Client: What surface of the target does this binder cover?

Consultant: A lysine-rich patch of helices and neighbouring loops on a helix-turn-helix domain-containing protein from Bartonella. The binder is a nanobody. All structures and binding effects here are computed predictions, not measurements.

Client: Here are the sequences, numbered sequentially rather than by an antibody scheme.

Target: MDRTKKIIGRRLTAQHLEYQKIAENVEYKPVSRNKLSKLAYRLSHIDLISGAESSVLSTLLEITPDKAFKKGGVPIIFKSNQDIGCMTRSPGRVSVLLSSLYDCGLIVIWDFGYFGRQHIDDNDRYTPSTRAIDLRLFIIRYYELKEKVDKKLKSVLS

Starting nanobody: QVQLVESGGGSVQAGGSLRLSCVASGDTLRIYALGWFRQAPGKEREGVAALITRSGSTYYADSVKGRFTVSLDNAKNTVYLQMNSLKPEDTALYYCAADDYGGGDPLDVYEYDYWGQGTQVTVSA

Predicted starting complex, target first:
């Protein structure tokens, strides 16, 4: 049959597809990188994510241009797992942590076909499409997650 | 979990004065900064004045320096904006906002999570 085509990327669940729909269709109020970074750090303190997952999420925020978090910005990252892991984590470990962040609805991963291309020079020419990491779901959920963190930390620290 | 209620807006002739008030309630001990923002029709919301609650440091947009003063009454959880020498270009919907995280630009609208409903200020020529 026609199943000889290799599947690139991860096997998607129904929940992953729902996260994709939210990221594409839900309008959101911009939130500064500073506030997103502080939330990403605090999420590990309430055991919603691990310290390693928090570290990767924080790295994604740091490597994303500041303008992407302003009105009209597009916080989508095309960097490789090697670039994200740099000197601290292997690409394989980064892949596991990214999948975990996706499973818990903090990012969306577009393994193929998002935008289809990316720009590689000042001439805005297309490049072959690469994996994209989409931070919009994290921003959409910012106020929901902030409330959870604030409530949990107040109860734990008291 | 911070609620903000503005008051004190109104109509005034150019050169006049108004004082805006914003009462904060709820989880107010966690507030790092209180800010005043404004939005004229068809324009982006912009920072006007802000105060860092612990240090008392104040910040002003260049367009209002020397005319506006932000202050805080800790006992009443109320931040004030004294607006003097008002100009027609000061006409806007004025918002009170609170930032409980800190670390960013106090006049940046995207640093603030909690907002009031706004109070209208109209300055006629």
């Amino acid at each position: 049959m026609d199943r000889t085509k290799k599947i690139i990327g991860r096997r998607l669940t129904a929940q992953h597809l729902e996260y994709q729909k939210i990221a594409e269709n839900v309008e959101y109020k911009p939130v500064s990188r500073n506030k997103l970074s502080k939330l990403a750090y605090r999420l590990s303190h309430i055991d919603l994510i691990s310290g390693a997952e928090s570290s990767v999420l924080s790295t994604l925020l740091e490597i994303t241009p500041d303008k992407a978090f302003k009105k009209g910005g597009v916080p989508i990252i095309f960097k490789s797992n090697q670039d994200i892991g740099c000197m601290t984590r292997s690409p394989g470990r980064v892949s596991v942590l990214l999948s975990s962040l996706y499973d818990c609805g903090l990012i969306v991963i577009w393994d193929f076909g998002y935008f289809g291309r990316q720009h590689i020079d000042d001439n805005d020419r297309y490049t072959p499409s690469t994996r994209a990491i989409d931070l919009r779901l994290f921003i959409i959920r910012y106020y929901e997650l902030k409330e959870k963190v604030d409530k949990k930390l107040k109860s734990v620290l008291s | 979990q911070v609620q903000l209620v503005e008051s004190g807006g109104g109509s005034v002739q150019a050169g006049g004065s108004l004082r805006l008030s914003c009462v904060a309630s709820g989880d107010t001990l966690r507030i790092y900064a209180l800010g005043w923002f404004r939005q004229a029709p068809g324009k982006e919301r912009e920072g006007v004045a802000a105060l860092i609650t612990r240090s008392g440091s104040t910040y002003y947009a260049d367009s209002v320096k020397g005319r506006f003063t932000v202050s805080l009454d800790n006992a009443k959880n109320t931040v004030y904006l004294q607006m003097n020498s008002l100009k027609p270009e000061d006409t806007a919907l004025y918002y009170c906002a609170a930032d409980d995280y800190g670390g960013g630009d106090p006049l940046d609208v995207y640093e603030y999570d909690y907002w009031g409903q706004g109070t209208q200020v109209t300055v006629s020529a």

Each design alters the template, meaning the best nanobody so far. Is it true that Tyr101Asn with Tyr110Arg would leave predicted binding unaffected?

Consultant: No, predicted binding drops sharply. Both positions lie in the binder's CDR3 loop. Tyr101 rests against target Lys35, Lys38, Arg42, Tyr142 and Lys146, while Tyr110 covers target Pro30, Ser32 and Lys70. The variant has no reliable placement, perhaps because it loses those aromatic surfaces.

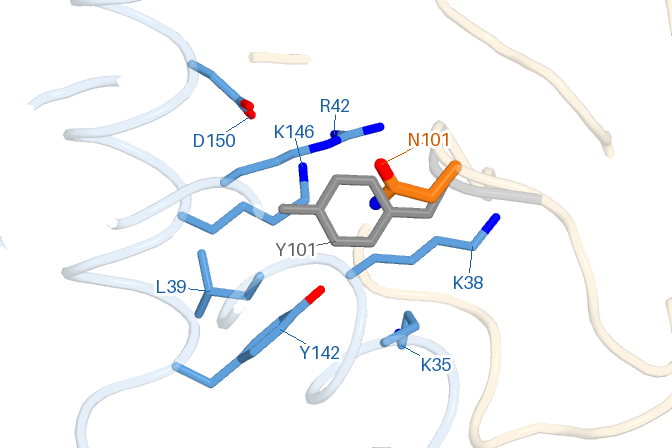
Tyr101Asn overlaid on the template's pose, with the old side chain gray, the new one orange, and target residues including Lys38 and Arg42 blue. The close-ups each come from a single predicted structure, whose polar contacts are dashed; the text counts only contacts that most of the models share.

Client: Could Asp113Tyr cost the binder some of its modelled grip?

Consultant: Yes, the predicted grip loosens greatly. Asp113, in CDR3, forms salt bridges with target Lys35 and Lys146 and a hydrogen bond with Tyr142. Tyrosine yields no convincing complex; its ring may be too bulky here.

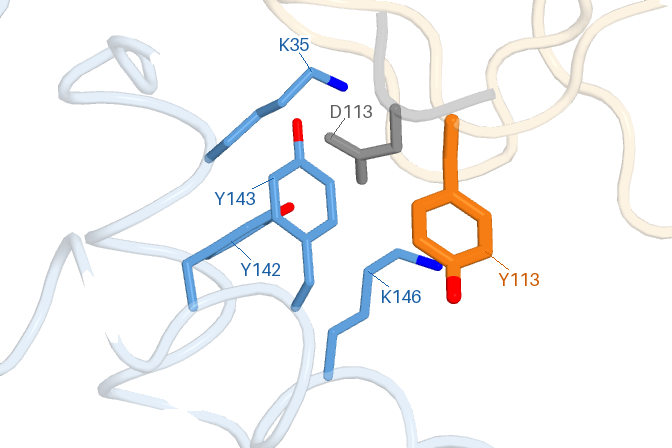
Asp113Tyr beside target Lys35, Tyr142, Tyr143 and Lys146.

Client: Categorise the prediction for Tyr101Asp with Tyr110Glu: affinity-enhancing, affinity-reducing, or affinity-neutral.

Consultant: Strongly affinity-reducing, as computed. Both rings go, and no dependable arrangement emerges. Acids might seem suited to a basic patch, but they probably cannot replace rings lying along the hydrocarbon stems of lysine and arginine.

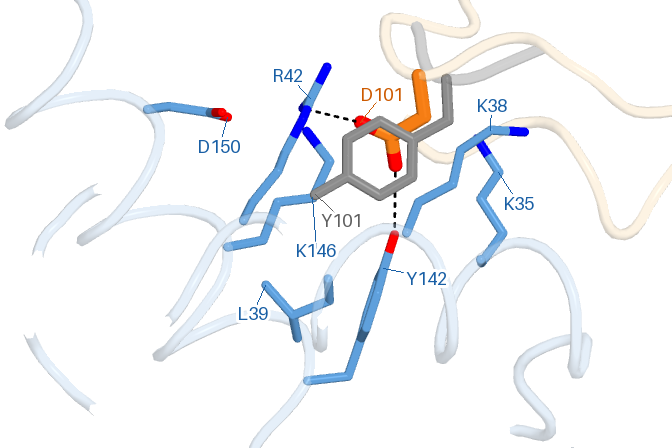
Tyr101Asp with target Lys35, Lys38, Arg42 and Lys146.

Client: Is the expected effect of Tyr101Ile with Tyr110Glu on affinity positive, negative, or null?

Consultant: Negative, with a large predicted loss. Isoleucine keeps position 101 hydrophobic, yet the binder's placement becomes uncertain. Since Tyr110 goes too, isoleucine cannot be judged separately.

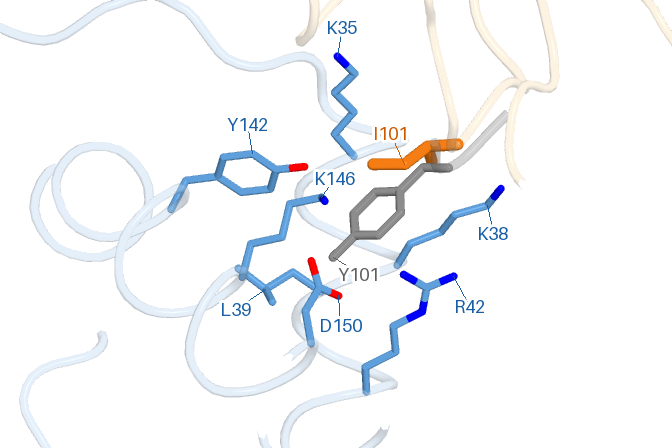
Tyr101Ile with target Lys38, Leu39, Arg42 and Tyr142.

Client: True or false: compared with the template, Val109Ile changes predicted binding very little.

Consultant: True, computed binding is about the same, and the template stays. Neither side chain at this CDR3 position touches the target consistently.

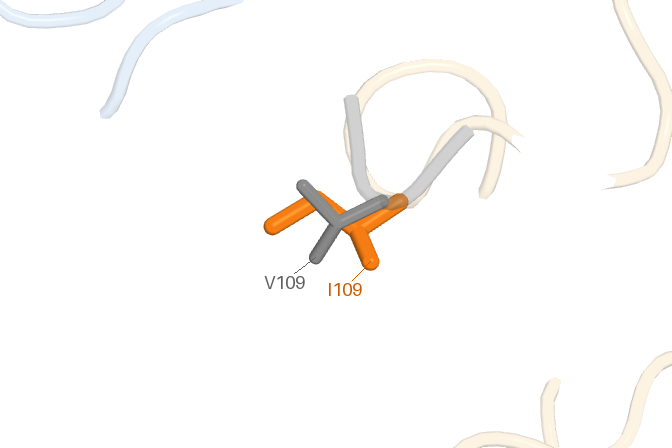
Val109Ile, with no target residue near enough to draw.

Client: Is the Glu111Gln, Tyr112Arg variant expected to bind worse?

Consultant: Yes, far worse in the prediction. Within CDR3, Glu111 hydrogen-bonds to target Ser32 and Asn34, while Tyr112 only grazes Lys29, Lys35 and Tyr143. The variant finds no clear seat. Removing an acid and adding a base near lysines may be unfavourable, but neither substitution is isolated.

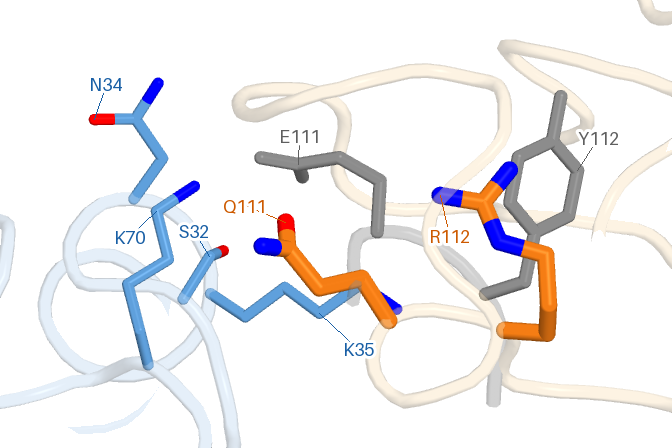
Glu111Gln and Tyr112Arg with target Ser32, Asn34, Lys35 and Lys70.

Client: Is it true that Gly104Pro would leave modelled binding unaffected?

Consultant: No, it is predicted to fall steeply. Gly104 merely brushes target Asn34, and the variant cannot be placed reliably, so contacts explain little. Proline may restrict a backbone shape that CDR3 needs.

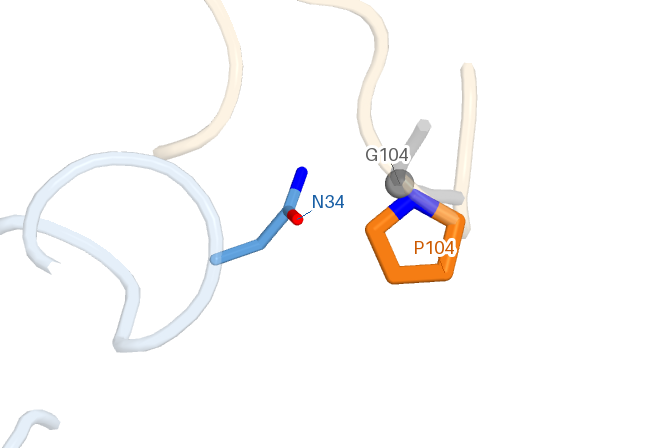
Gly104Pro near target Asn34.

Client: Could Asp108Glu cost some predicted grip?

Consultant: No, the modelled grip stays much as before. Either acid at this CDR3 position pairs with target Lys70, suggesting that the salt bridge tolerates extra length. The template keeps aspartate.

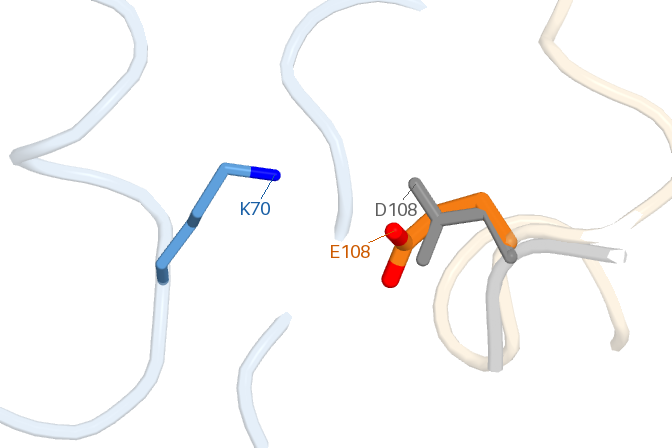
Asp108Glu beside target Lys70.

Client: Categorise Tyr101Asp alone: predicted to enhance affinity, reduce it, or be neutral?

Consultant: Affinity-reducing in the prediction. The ring that lay against target Lys38 and Arg42 is gone, and no trustworthy complex results. The loss is milder than with Tyr110Glu added, suggesting that substitution does harm of its own.

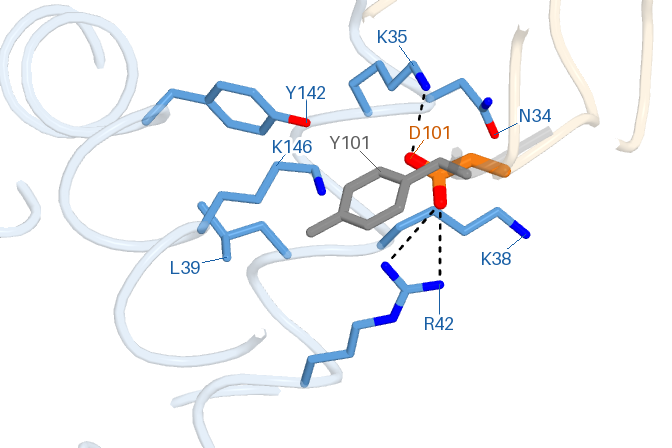
Tyr101Asp with target Asn34, Lys35, Lys38 and Arg42.

Client: Is the computed effect of Tyr101Trp on affinity positive, negative, or null?

Consultant: Positive, a large predicted gain, and this becomes the template. Tryptophan retains packing against target Lys35, Lys38, Arg42 and Lys146. It gives up Tyr142 and a backbone hydrogen bond to Lys38, but reaches Leu39 and Val149 and hydrogen-bonds to Asp150. The larger ring probably fills this site better, while offering an NH to the acid.

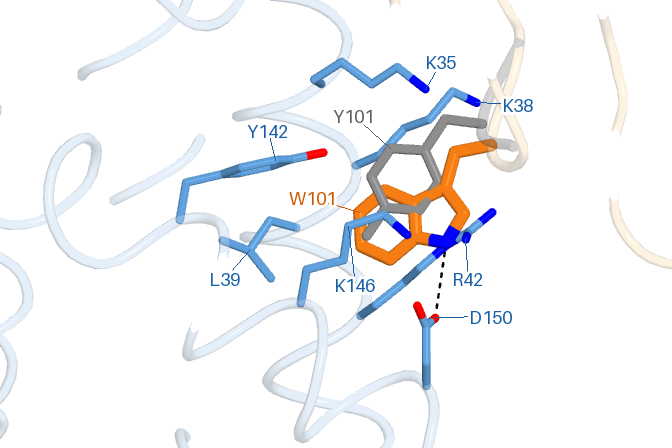
Tyr101Trp among target Lys38, Leu39, Arg42, Lys146 and Asp150.

Client: True or false: against this template, Glu111Ser changes predicted binding very little.

Consultant: False; modelled binding deteriorates badly. Serine keeps the backbone hydrogen bond to target Lys35 but loses the bonds to Ser32 and Asn34, presumably being too short. Binder Gly102 also loses its bond to Asn34, and Tyr110 its packing against Ser32 and Lys70, so glutamate seems to brace its neighbours.

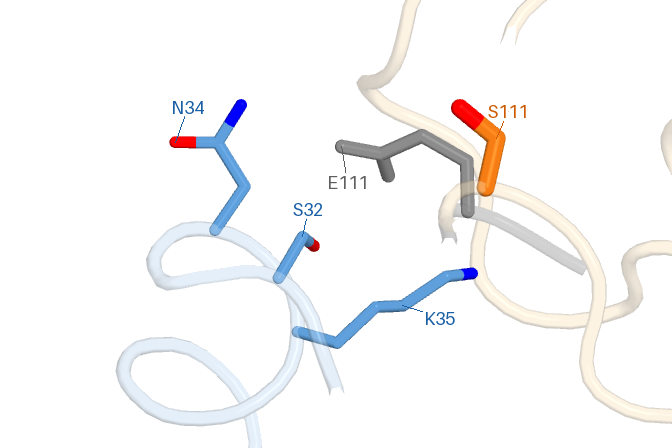
Glu111Ser with target Ser32, Asn34 and Lys35.

Client: Is the Asp27Thr, Asp113Thr variant expected to bind worse?

Consultant: No, it is predicted to bind better, and both substitutions enter the template. Position 27, in CDR1, has no stable target contact before or after. Thr113 still sits against target Tyr143 and Lys146, but loses aspartate's Lys146 salt bridge and Tyr142 contacts. Meanwhile, target Lys35 gains a salt bridge with binder Glu111 and a backbone hydrogen bond with Gly102, and Trp101 settles against target Asp150. The loop may seat better, though neither substitution can take sole credit.

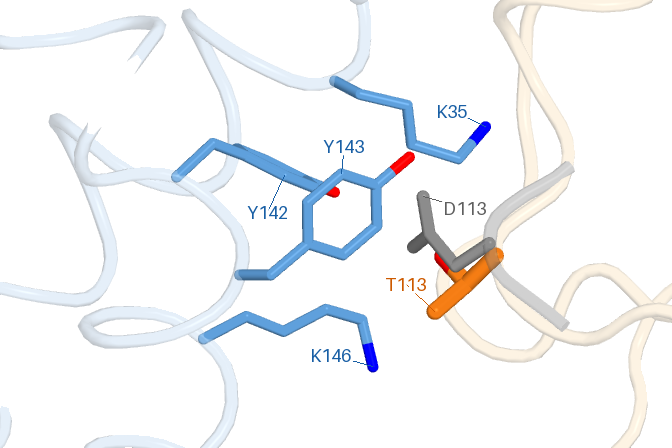
Asp113Thr beside target Lys35, Tyr142, Tyr143 and Lys146.

Client: Is it true that Gly103Pro with Tyr114Lys would leave computed binding unaffected?

Consultant: No, predicted binding drops heavily. In CDR3, the Gly103 backbone hydrogen-bonds to target Lys35, while Tyr114 skims Lys146 and Asp150. The variant's position is unresolved. Proline could distort the loop, lysine could repel the basic surface, or both.

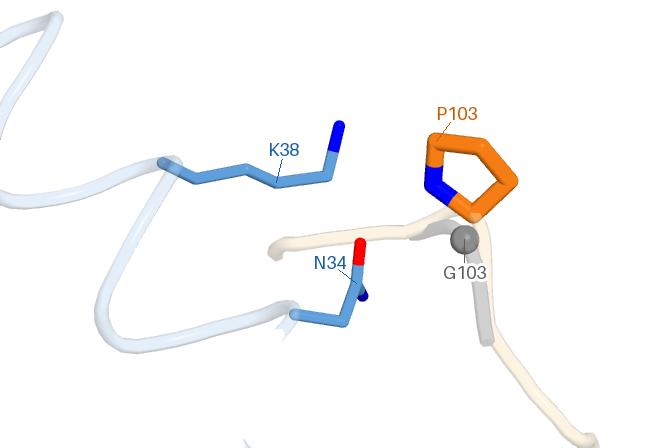
Gly103Pro overlaid on the template's pose, near target Asn34 and Lys38.

Client: Could Gly102Ala with Thr113Glu cost some modelled grip?

Consultant: Yes, the predicted grip loosens severely. Binder Gly102 makes backbone hydrogen bonds to target Asn34 and Lys35, and Thr113 nestles against Tyr143 and Lys146. With both replaced, no credible docking remains. Either larger side chain might crowd the interface.

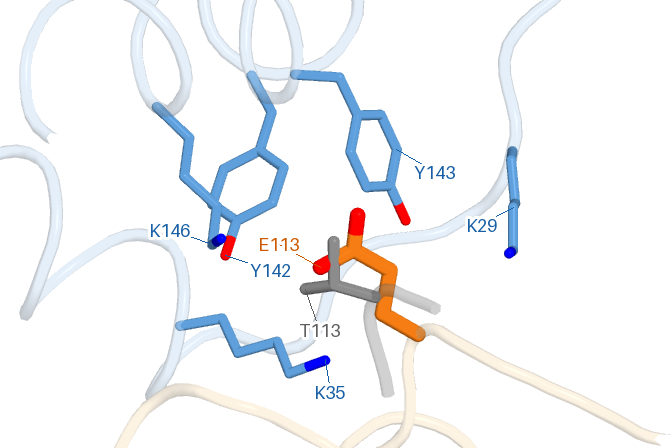
Thr113Glu with target Lys35, Tyr142, Tyr143 and Lys146.

Client: Categorise the prediction for Tyr110Trp: affinity-enhancing, affinity-reducing, or affinity-neutral.

Consultant: Affinity-reducing, by a wide computed margin. Tyr110 lies against target Pro30, Val31, Ser32 and Lys70, with a backbone-to-backbone hydrogen bond to Ser32. Tryptophan keeps only Pro30. The binder's framework Glu44 also loses its salt bridge to target Lys71, and Glu111 its packing on Ser32. This site apparently accommodates the larger ring poorly.

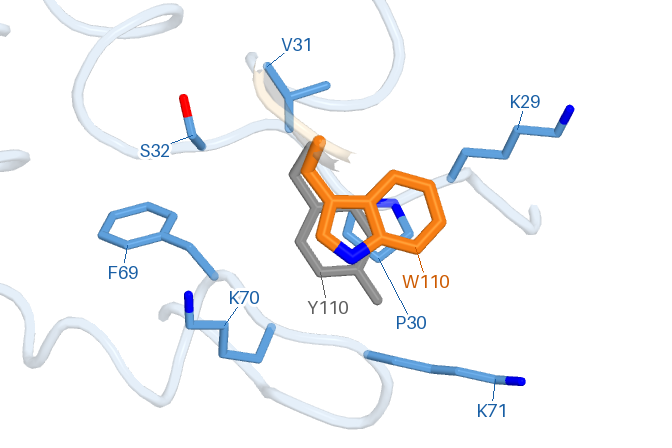
Tyr110Trp with target Pro30, Val31, Ser32, Lys70 and Lys71.

Client: Which design comes out best overall?

Consultant: The one carrying Asp27Thr, Tyr101Trp and Asp113Thr. It is predicted to bind far better than the starting nanobody, with moderate confidence in its interface.

Its sequence: QVQLVESGGGSVQAGGSLRLSCVASGTTLRIYALGWFRQAPGKEREGVAALITRSGSTYYADSVKGRFTVSLDNAKNTVYLQMNSLKPEDTALYYCAADDWGGGDPLDVYEYTYWGQGTQVTVSA

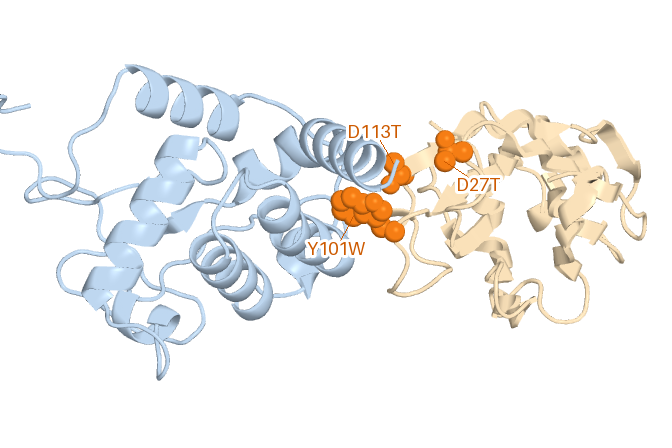
The whole complex, target pale blue and binder pale orange, with Asp27Thr, Tyr101Trp and Asp113Thr as orange spheres.

Client: So what does this target want from a binder?

Consultant: The predictions favor an interface carried by CDR3, with each ring matched to its site: tryptophan at 101, reaching target Leu39, Val149 and Asp150, and tyrosine at 110, against the Pro30 to Ser32 loop. They favor glutamate at 111 for target Ser32, Asn34 and Lys35, and accept either acid at 108 for Lys70. Position 113 appears to suit a compact side chain, though threonine's benefit is seen only alongside Asp27Thr.

They argue against trading the rings for charged or smaller residues, shortening Glu111, or putting bulk at 113. Glycines 102 to 104 are best kept, although only Gly104Pro tests one alone. On this basic surface, the predictions favor a close fit over simply adding negative charge.